# Sequence variants of a minibinder against a PepSY domain-containing protein

The target is a PepSY domain-containing protein from Alphaproteobacteria.

Target sequence: MRFAPFLLAAVMATALPATSQAQQRPDEQNEARRDLRSGAVRPLRDIERRVLPTKQGMQYLGPEYDPAAMVYRLKFIRDGRVMFVDVDAKTGQILGESR

Starting binder and first template: MLREILEEIYGDEELVDIGLKLLEEHGDNEEFYDYVMGVLAEFEDSYEYRAAYVFYSAKVLKEMLDAGMPPEEAKEEAKEQMSNIGVAAALYEA

This is the structural model for those sequences.
């Protein structure tokens, strides 16, 4: 099976910009990268490893990160309802969960 | 209905088609997921970035629809989540 990098590289020849939403929040992205590389936050995978087993029966939608608050939000869905768990990125402590 | 919602959001039928093909072929592949997050964390506005963005958008939207979320709600929820994806992607070590 050919891997995705070759496929994605092959489609790079298209010149037209697809949409204005392609690039989002570059300053926040750079801040998040600095937080991780400096050791100021716990790695996201460690947080996922702790939280996801407690949410069996829900589908995981993925993470969000707020660099100003230094909070991870892990989002889940079940029965058409989005749920989330907020985690202090510095300590790994659960700050709260949605109802 | 997944394709229709994605076309409403992105307005690029070819890009949506590529994102859906990637989802079909690699949607449950952890190595591909890691590759996608690496692209979203580092690249600024390339076609590779856009394809990865639509792939992840399609993945999230499909999970919402499969879980029973109404389509218009799923569309708005997915758009909101995708607005932060580049920030979140930076927190997976590339």
């Amino acid at each position: 099976m050919r891997f995705a990098p070759f496929l994605l590289a092959a489609v790079m020849a298209t010149a037209l910009p697809a949409t204005s939403q392609a690039q989002q929040r570059p300053d926040e992205q750079n801040e998040a990268r600095r937080d991780l590389r400096s050791g100021a936050v716990r790695p996201l995978r460690d947080i996922e490893r702790r939280v996801l087993p407690t949410k069996q029966g829900m589908q995981y939608l993925g993470p969000e990160y707020d660099p100003a608050a230094m909070v991870y939000r892990l989002k889940f869905i079940r029965d058409g309802r989005v749920m989330f768990v907020d985690v202090d990125a510095k300590t790994g402590q659960i700050l709260g969960e949605s109802r | 209905m997944l394709r229709e919602i994605l076309e409403e959001i992105y307005g690029d039928e070819e890009l949506v088609d590529i994102g859906l093909k990637l989802l079909e072929e690699h949607g449950d592949n952890e190595e591909f997921y890691d590759y996608v997050m690496g692209v979203l964390a580092e690249f600024e506005d390339s076609y590779e970035y856009r394809a990865a963005y639509v792939f992840y958008s399609a993945k999230v939207l499909k999970e919402m629809l499969d879980a029973g979320m109404p389509p218009e709600e799923a569309k708005e929820e997915a758009k909101e989540q995708m607005s932060n994806i580049g920030v979140a992607a930076a927190l997976y070590e590339a």

Nothing here is measured: the structures are predicted, and each effect on binding is judged from how the predicting model rates the interface.

Round 1. G68N puts a side chain on a binder loop glycine that just grazes target G80. The variant ranks level with the template and is set aside. Asparagine makes the same glancing contact, so it seems to add nothing useful.

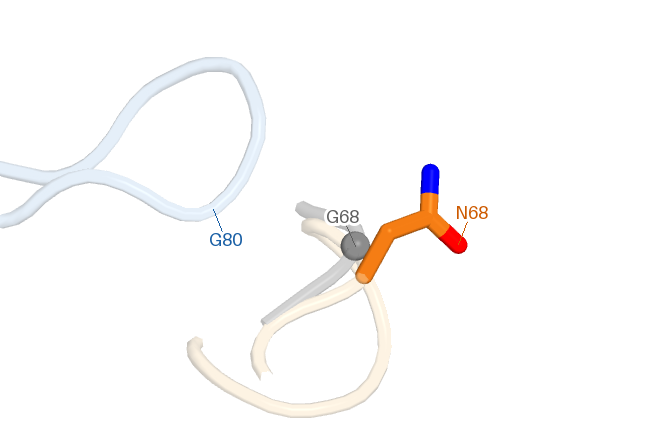
G68N beside target G80, with the old residue in gray, the new one in orange and the target in blue. These views use one predicted model apiece and draw its polar contacts as dashes; only those that persist from model to model count as bonds in the text.

Round 2. K59R replaces a helix 4 lysine that has no consistent partner on the target. The mutation is predicted to boost binding and enters the template. Arginine hydrogen-bonds to the backbone of target strand residues Y60 and L61, probably because its longer reach and extra donors let it engage carbonyls that lysine misses.

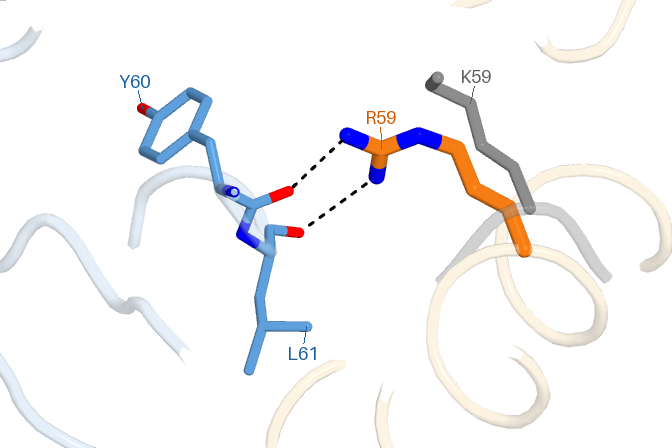
K59R with target Y60 and L61.

Round 3. A41L enlarges a helix 3 alanine whose backbone hydrogen-bonds to target Q29 and R33. It ranks far worse, so alanine stays. Leucine keeps the bond to Q29 but only leans against R33. Binder D34 also loses its salt bridge to target R45, and binder L40 its backbone bond to Q29. The bulk likely disturbs a close polar fit, at a cost that new packing elsewhere does not repay.

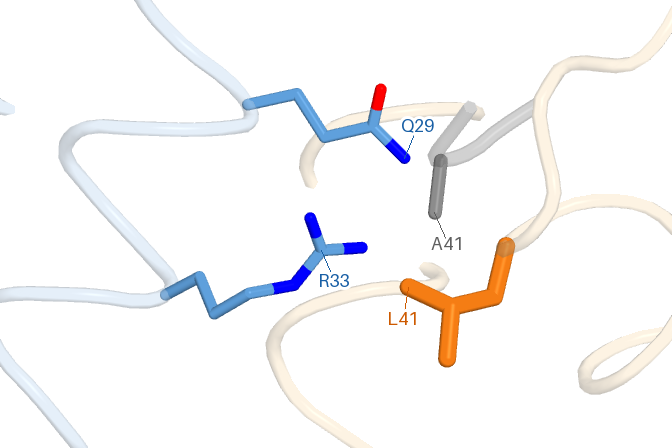
A41L with target Q29 and R33.

Round 4. E31D shortens a helix 3 glutamate that makes no lasting target contact. Predicted binding diminishes sharply, and the mutation is dropped. Aspartate finds no partner either, while binder S83 and Y92 lose hydrogen bonds to target R25 and E48, respectively, and binder L91 leaves target L44. No local contact explains this, though aspartate's poor helix propensity may unsettle helix 3.

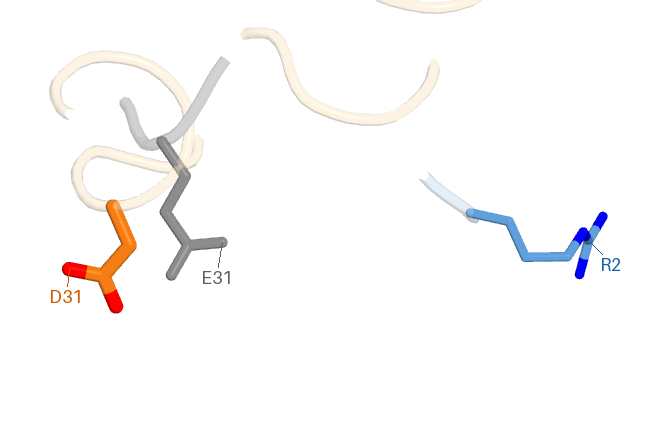
E31D with target R2.

Round 5. Y10F removes the hydroxyl from a helix 1 tyrosine with no firm target contact in this template. The variant ranks worse and is not kept. Phenylalanine merely brushes target A22, and despite some new contacts elsewhere, binder R59 loses its bonds to the target strand. That indirect loss may account for the result.

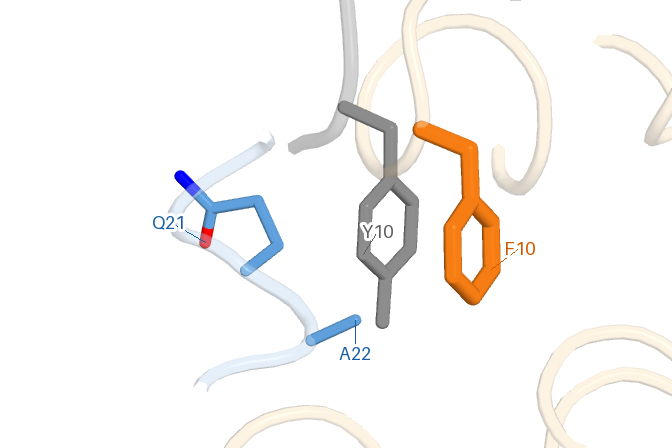
Y10F with target Q21 and A22.

Round 6. F43V trims a binder loop phenylalanine lying against target Q24, P26 and Q29. The ranking hardly moves, and the template stands. Valine retains only P26, but binder Y49 and Y53 gain hydrogen bonds to the backbone of target Q23, which may compensate for the missing ring.

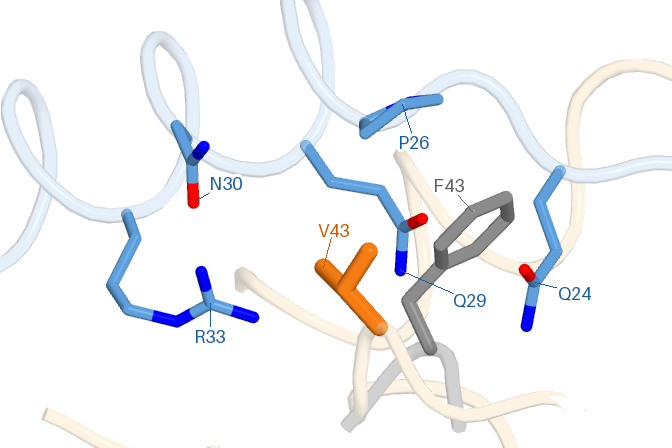
F43V, with the old binder laid onto the new pose, near target Q24, P26 and Q29.

Round 7. E63K reverses the charge of a helix 4 residue resting on target Q59. This ranks better and becomes the template. Lysine keeps that contact, lies against target L61 and hydrogen-bonds to the backbone of target Y60. Binder V60 also reaches L61, and binder Y33 bonds to target E48. The strand's backbone carbonyls plausibly prefer lysine, which can donate a hydrogen bond where glutamate cannot.

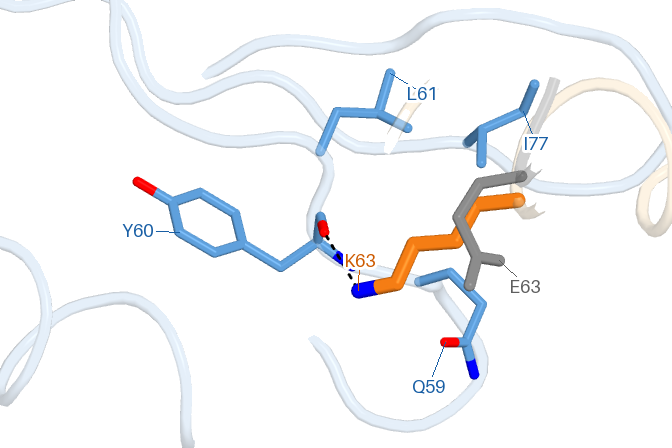
E63K with target Q59, Y60, L61 and I77.

Round 8. R59K restores the original lysine in helix 4, removing the arginine bonded to the backbone of target Y60 and L61. Predicted binding is essentially unchanged, and the template keeps arginine. Lysine again has no stable contact. Since the same difference matters in round 2, I suspect that binder K63 now secures this strand and makes the arginine partly redundant.

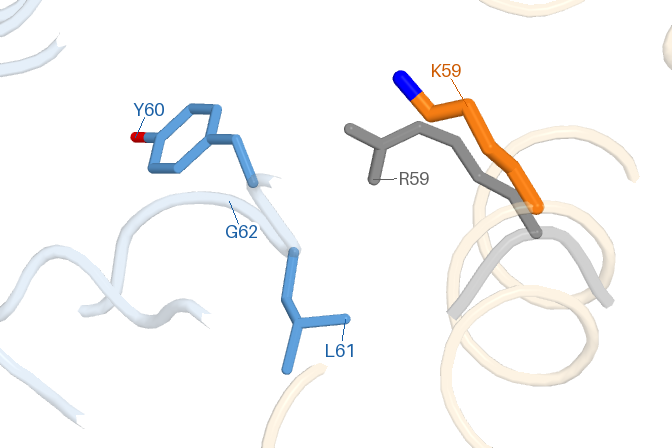
R59K with target Y60, L61 and G62.

Round 9. E31I puts a hydrophobic residue in place of the helix 3 glutamate, which in this template touches target F3. The two designs rank about equally, so glutamate remains. Isoleucine does not engage the target, while binder E30 gains a salt bridge to target R49. A charge at position 31 appears dispensable, suggesting that the round 4 penalty is peculiar to aspartate or to that earlier template.

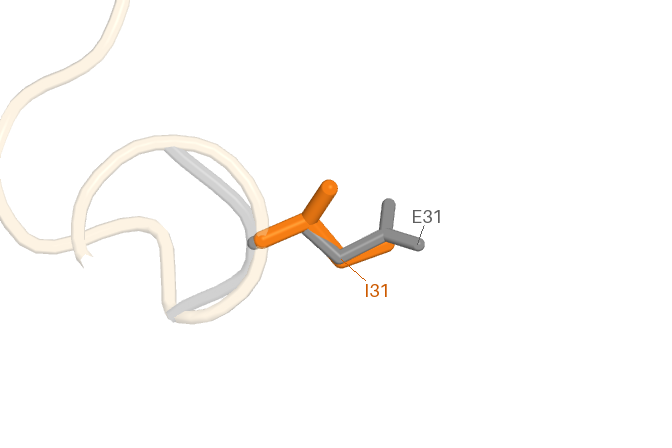
E31I, with the old binder laid onto the new pose and no target residue near enough to draw.

Round 10. F43S makes the binder loop phenylalanine, here resting on target P26, small and polar. It is predicted to diminish binding and is discarded. Serine hydrogen-bonds to target Q29, but the P26 contact goes, and binder Y92 loses its packing against target L44 and its backbone bond to target R45. Given that valine is tolerated, the loop probably benefits more from nonpolar surface than from another hydrogen bond.

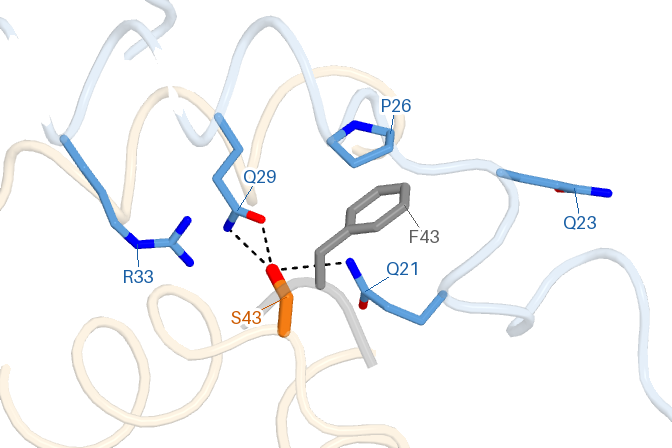
F43S with target Q23, P26, Q29 and R33.

Round 11. R50L replaces a helix 4 arginine that lies against target L16 and bonds to the backbone of target P17. There is no appreciable change in rank, and the template is retained. Leucine settles on target A18 instead, and the salt bridge from binder E30 to target R49 appears again. The arginine's contacts with this part of the target seem replaceable.

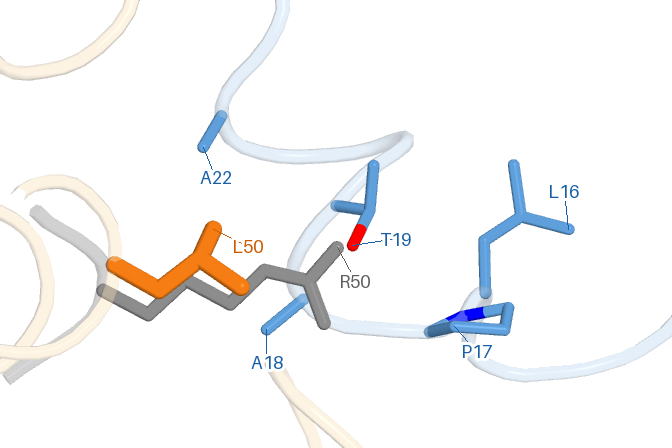
R50L with target L16, P17 and A18.

Round 12. L91V shortens a helix 5 leucine nestled among target A32, Y65 and Y72, its backbone bonded to that of target L44. The variant ranks better and takes over as the template. Valine preserves all these contacts and adds packing against L44. Binder V87 picks up target Q29 and P67, and binder D34 forms a salt bridge to target R49. The compact side chain likely lets helix 5 seat more snugly in this hydrophobic patch.

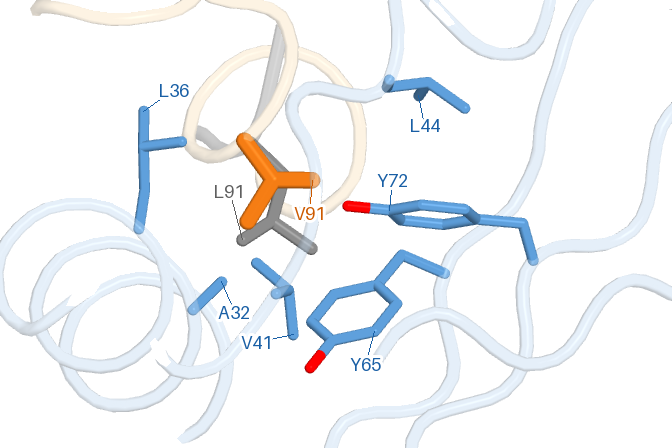
L91V among target A32, L44, Y65 and Y72.

Round 13. Y47L exchanges a helix 4 tyrosine that only skims target L8 and V11. Predicted binding holds steady, and the mutation is not adopted. Leucine has no persistent target contact, which suggests that the ring's light touch contributes little.

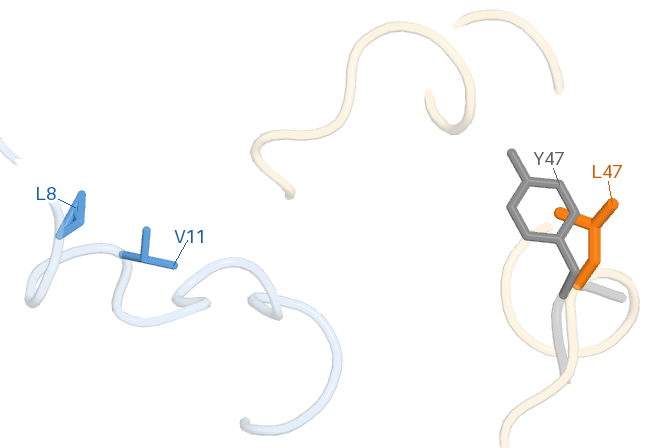
Y47L with target L8 and V11.

Round 14. F43M substitutes a flexible chain for the binder loop's aromatic ring, now against target Q23 and Q29. It ranks alongside the template, which stays as it is. Methionine still covers Q29, and its backbone hydrogen-bonds to Q23, consistent with a site that accepts nonpolar groups of different shapes.

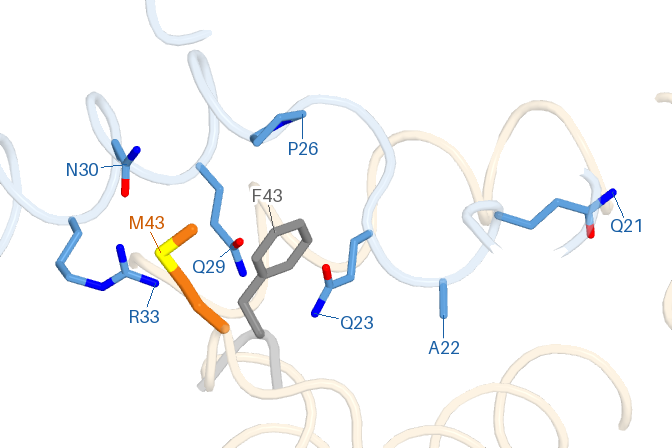
F43M with target Q23, P26 and Q29.

Round 15. E77Q neutralizes a helix 5 glutamate that forms a salt bridge with target K75 and touches target V82. The ranking is much the same, so glutamate is kept. Glutamine gives up the bridge and only grazes V82. The ion pair may be worth little overall, as is common where water competes for the charges.

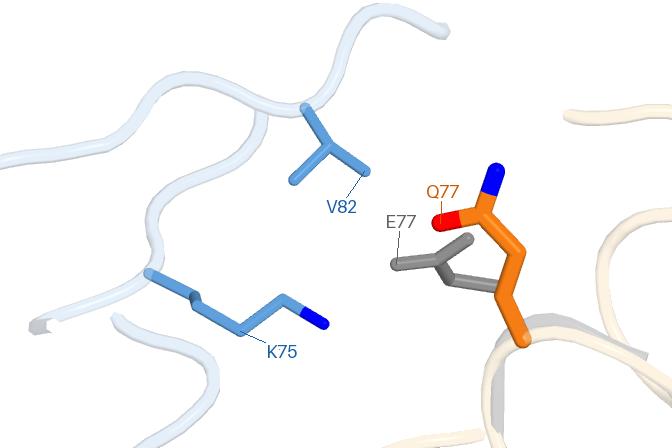
E77Q with target K75 and V82.

Round 16. F43I places a branched aliphatic residue where the binder's phenylalanine meets target Q23 and Q29. The predicted effect is neutral, leaving the template unchanged. Isoleucine rests on target R33 instead. Valine, methionine and isoleucine each match phenylalanine in their respective templates while serine falls short, so hydrophobicity seems to matter more here than any particular partner.

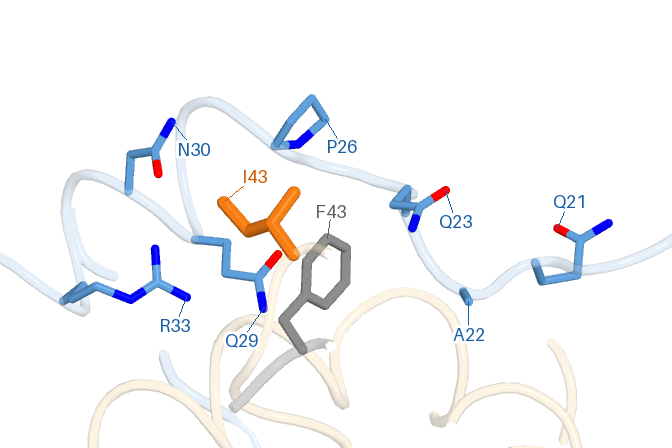
F43I with target Q23, Q29 and R33.

The best design overall is the round 12 template, which carries K59R, E63K and L91V. It ranks far better than the start, and its interface is predicted with confidence.

Final sequence: MLREILEEIYGDEELVDIGLKLLEEHGDNEEFYDYVMGVLAEFEDSYEYRAAYVFYSARVLKKMLDAGMPPEEAKEEAKEQMSNIGVAAAVYEA

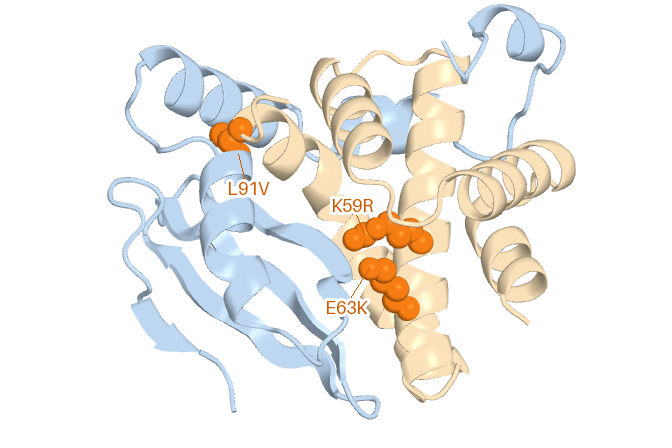
The final complex, with the target in pale blue, the binder in pale orange and the side chains that differ from the start as orange spheres.

The predictions favor a binder that fits closely against the target's hydrophobic patch at A32, L44, Y65 and Y72. Helix 5 does this best with a compact valine at position 91 in preference to leucine, with binder V87, A88, A90 and Y92 packing nearby. Along the target strand at Y60 and L61, the models favor long, positively charged hydrogen-bond donors at binder positions 59 and 63, although arginine at 59 adds little once 63 is lysine. Binder V60, M64 and A67 supply nonpolar cover for target L61 and I77, but their contribution is untested.

On helix 3, the favored design keeps a small alanine at 41, close to target R33, and an acidic D34, also untested, facing target R45 and R49. Binder position 43 accepts a range of hydrophobic side chains, and positions 47, 50 and 77 tolerate the substitutions tried. The predictions argue against leucine's bulk at 41, a small polar residue at 43, aspartate at 31 and loss of the tyrosine hydroxyl at 10, even though the last two positions make little direct contact with the target.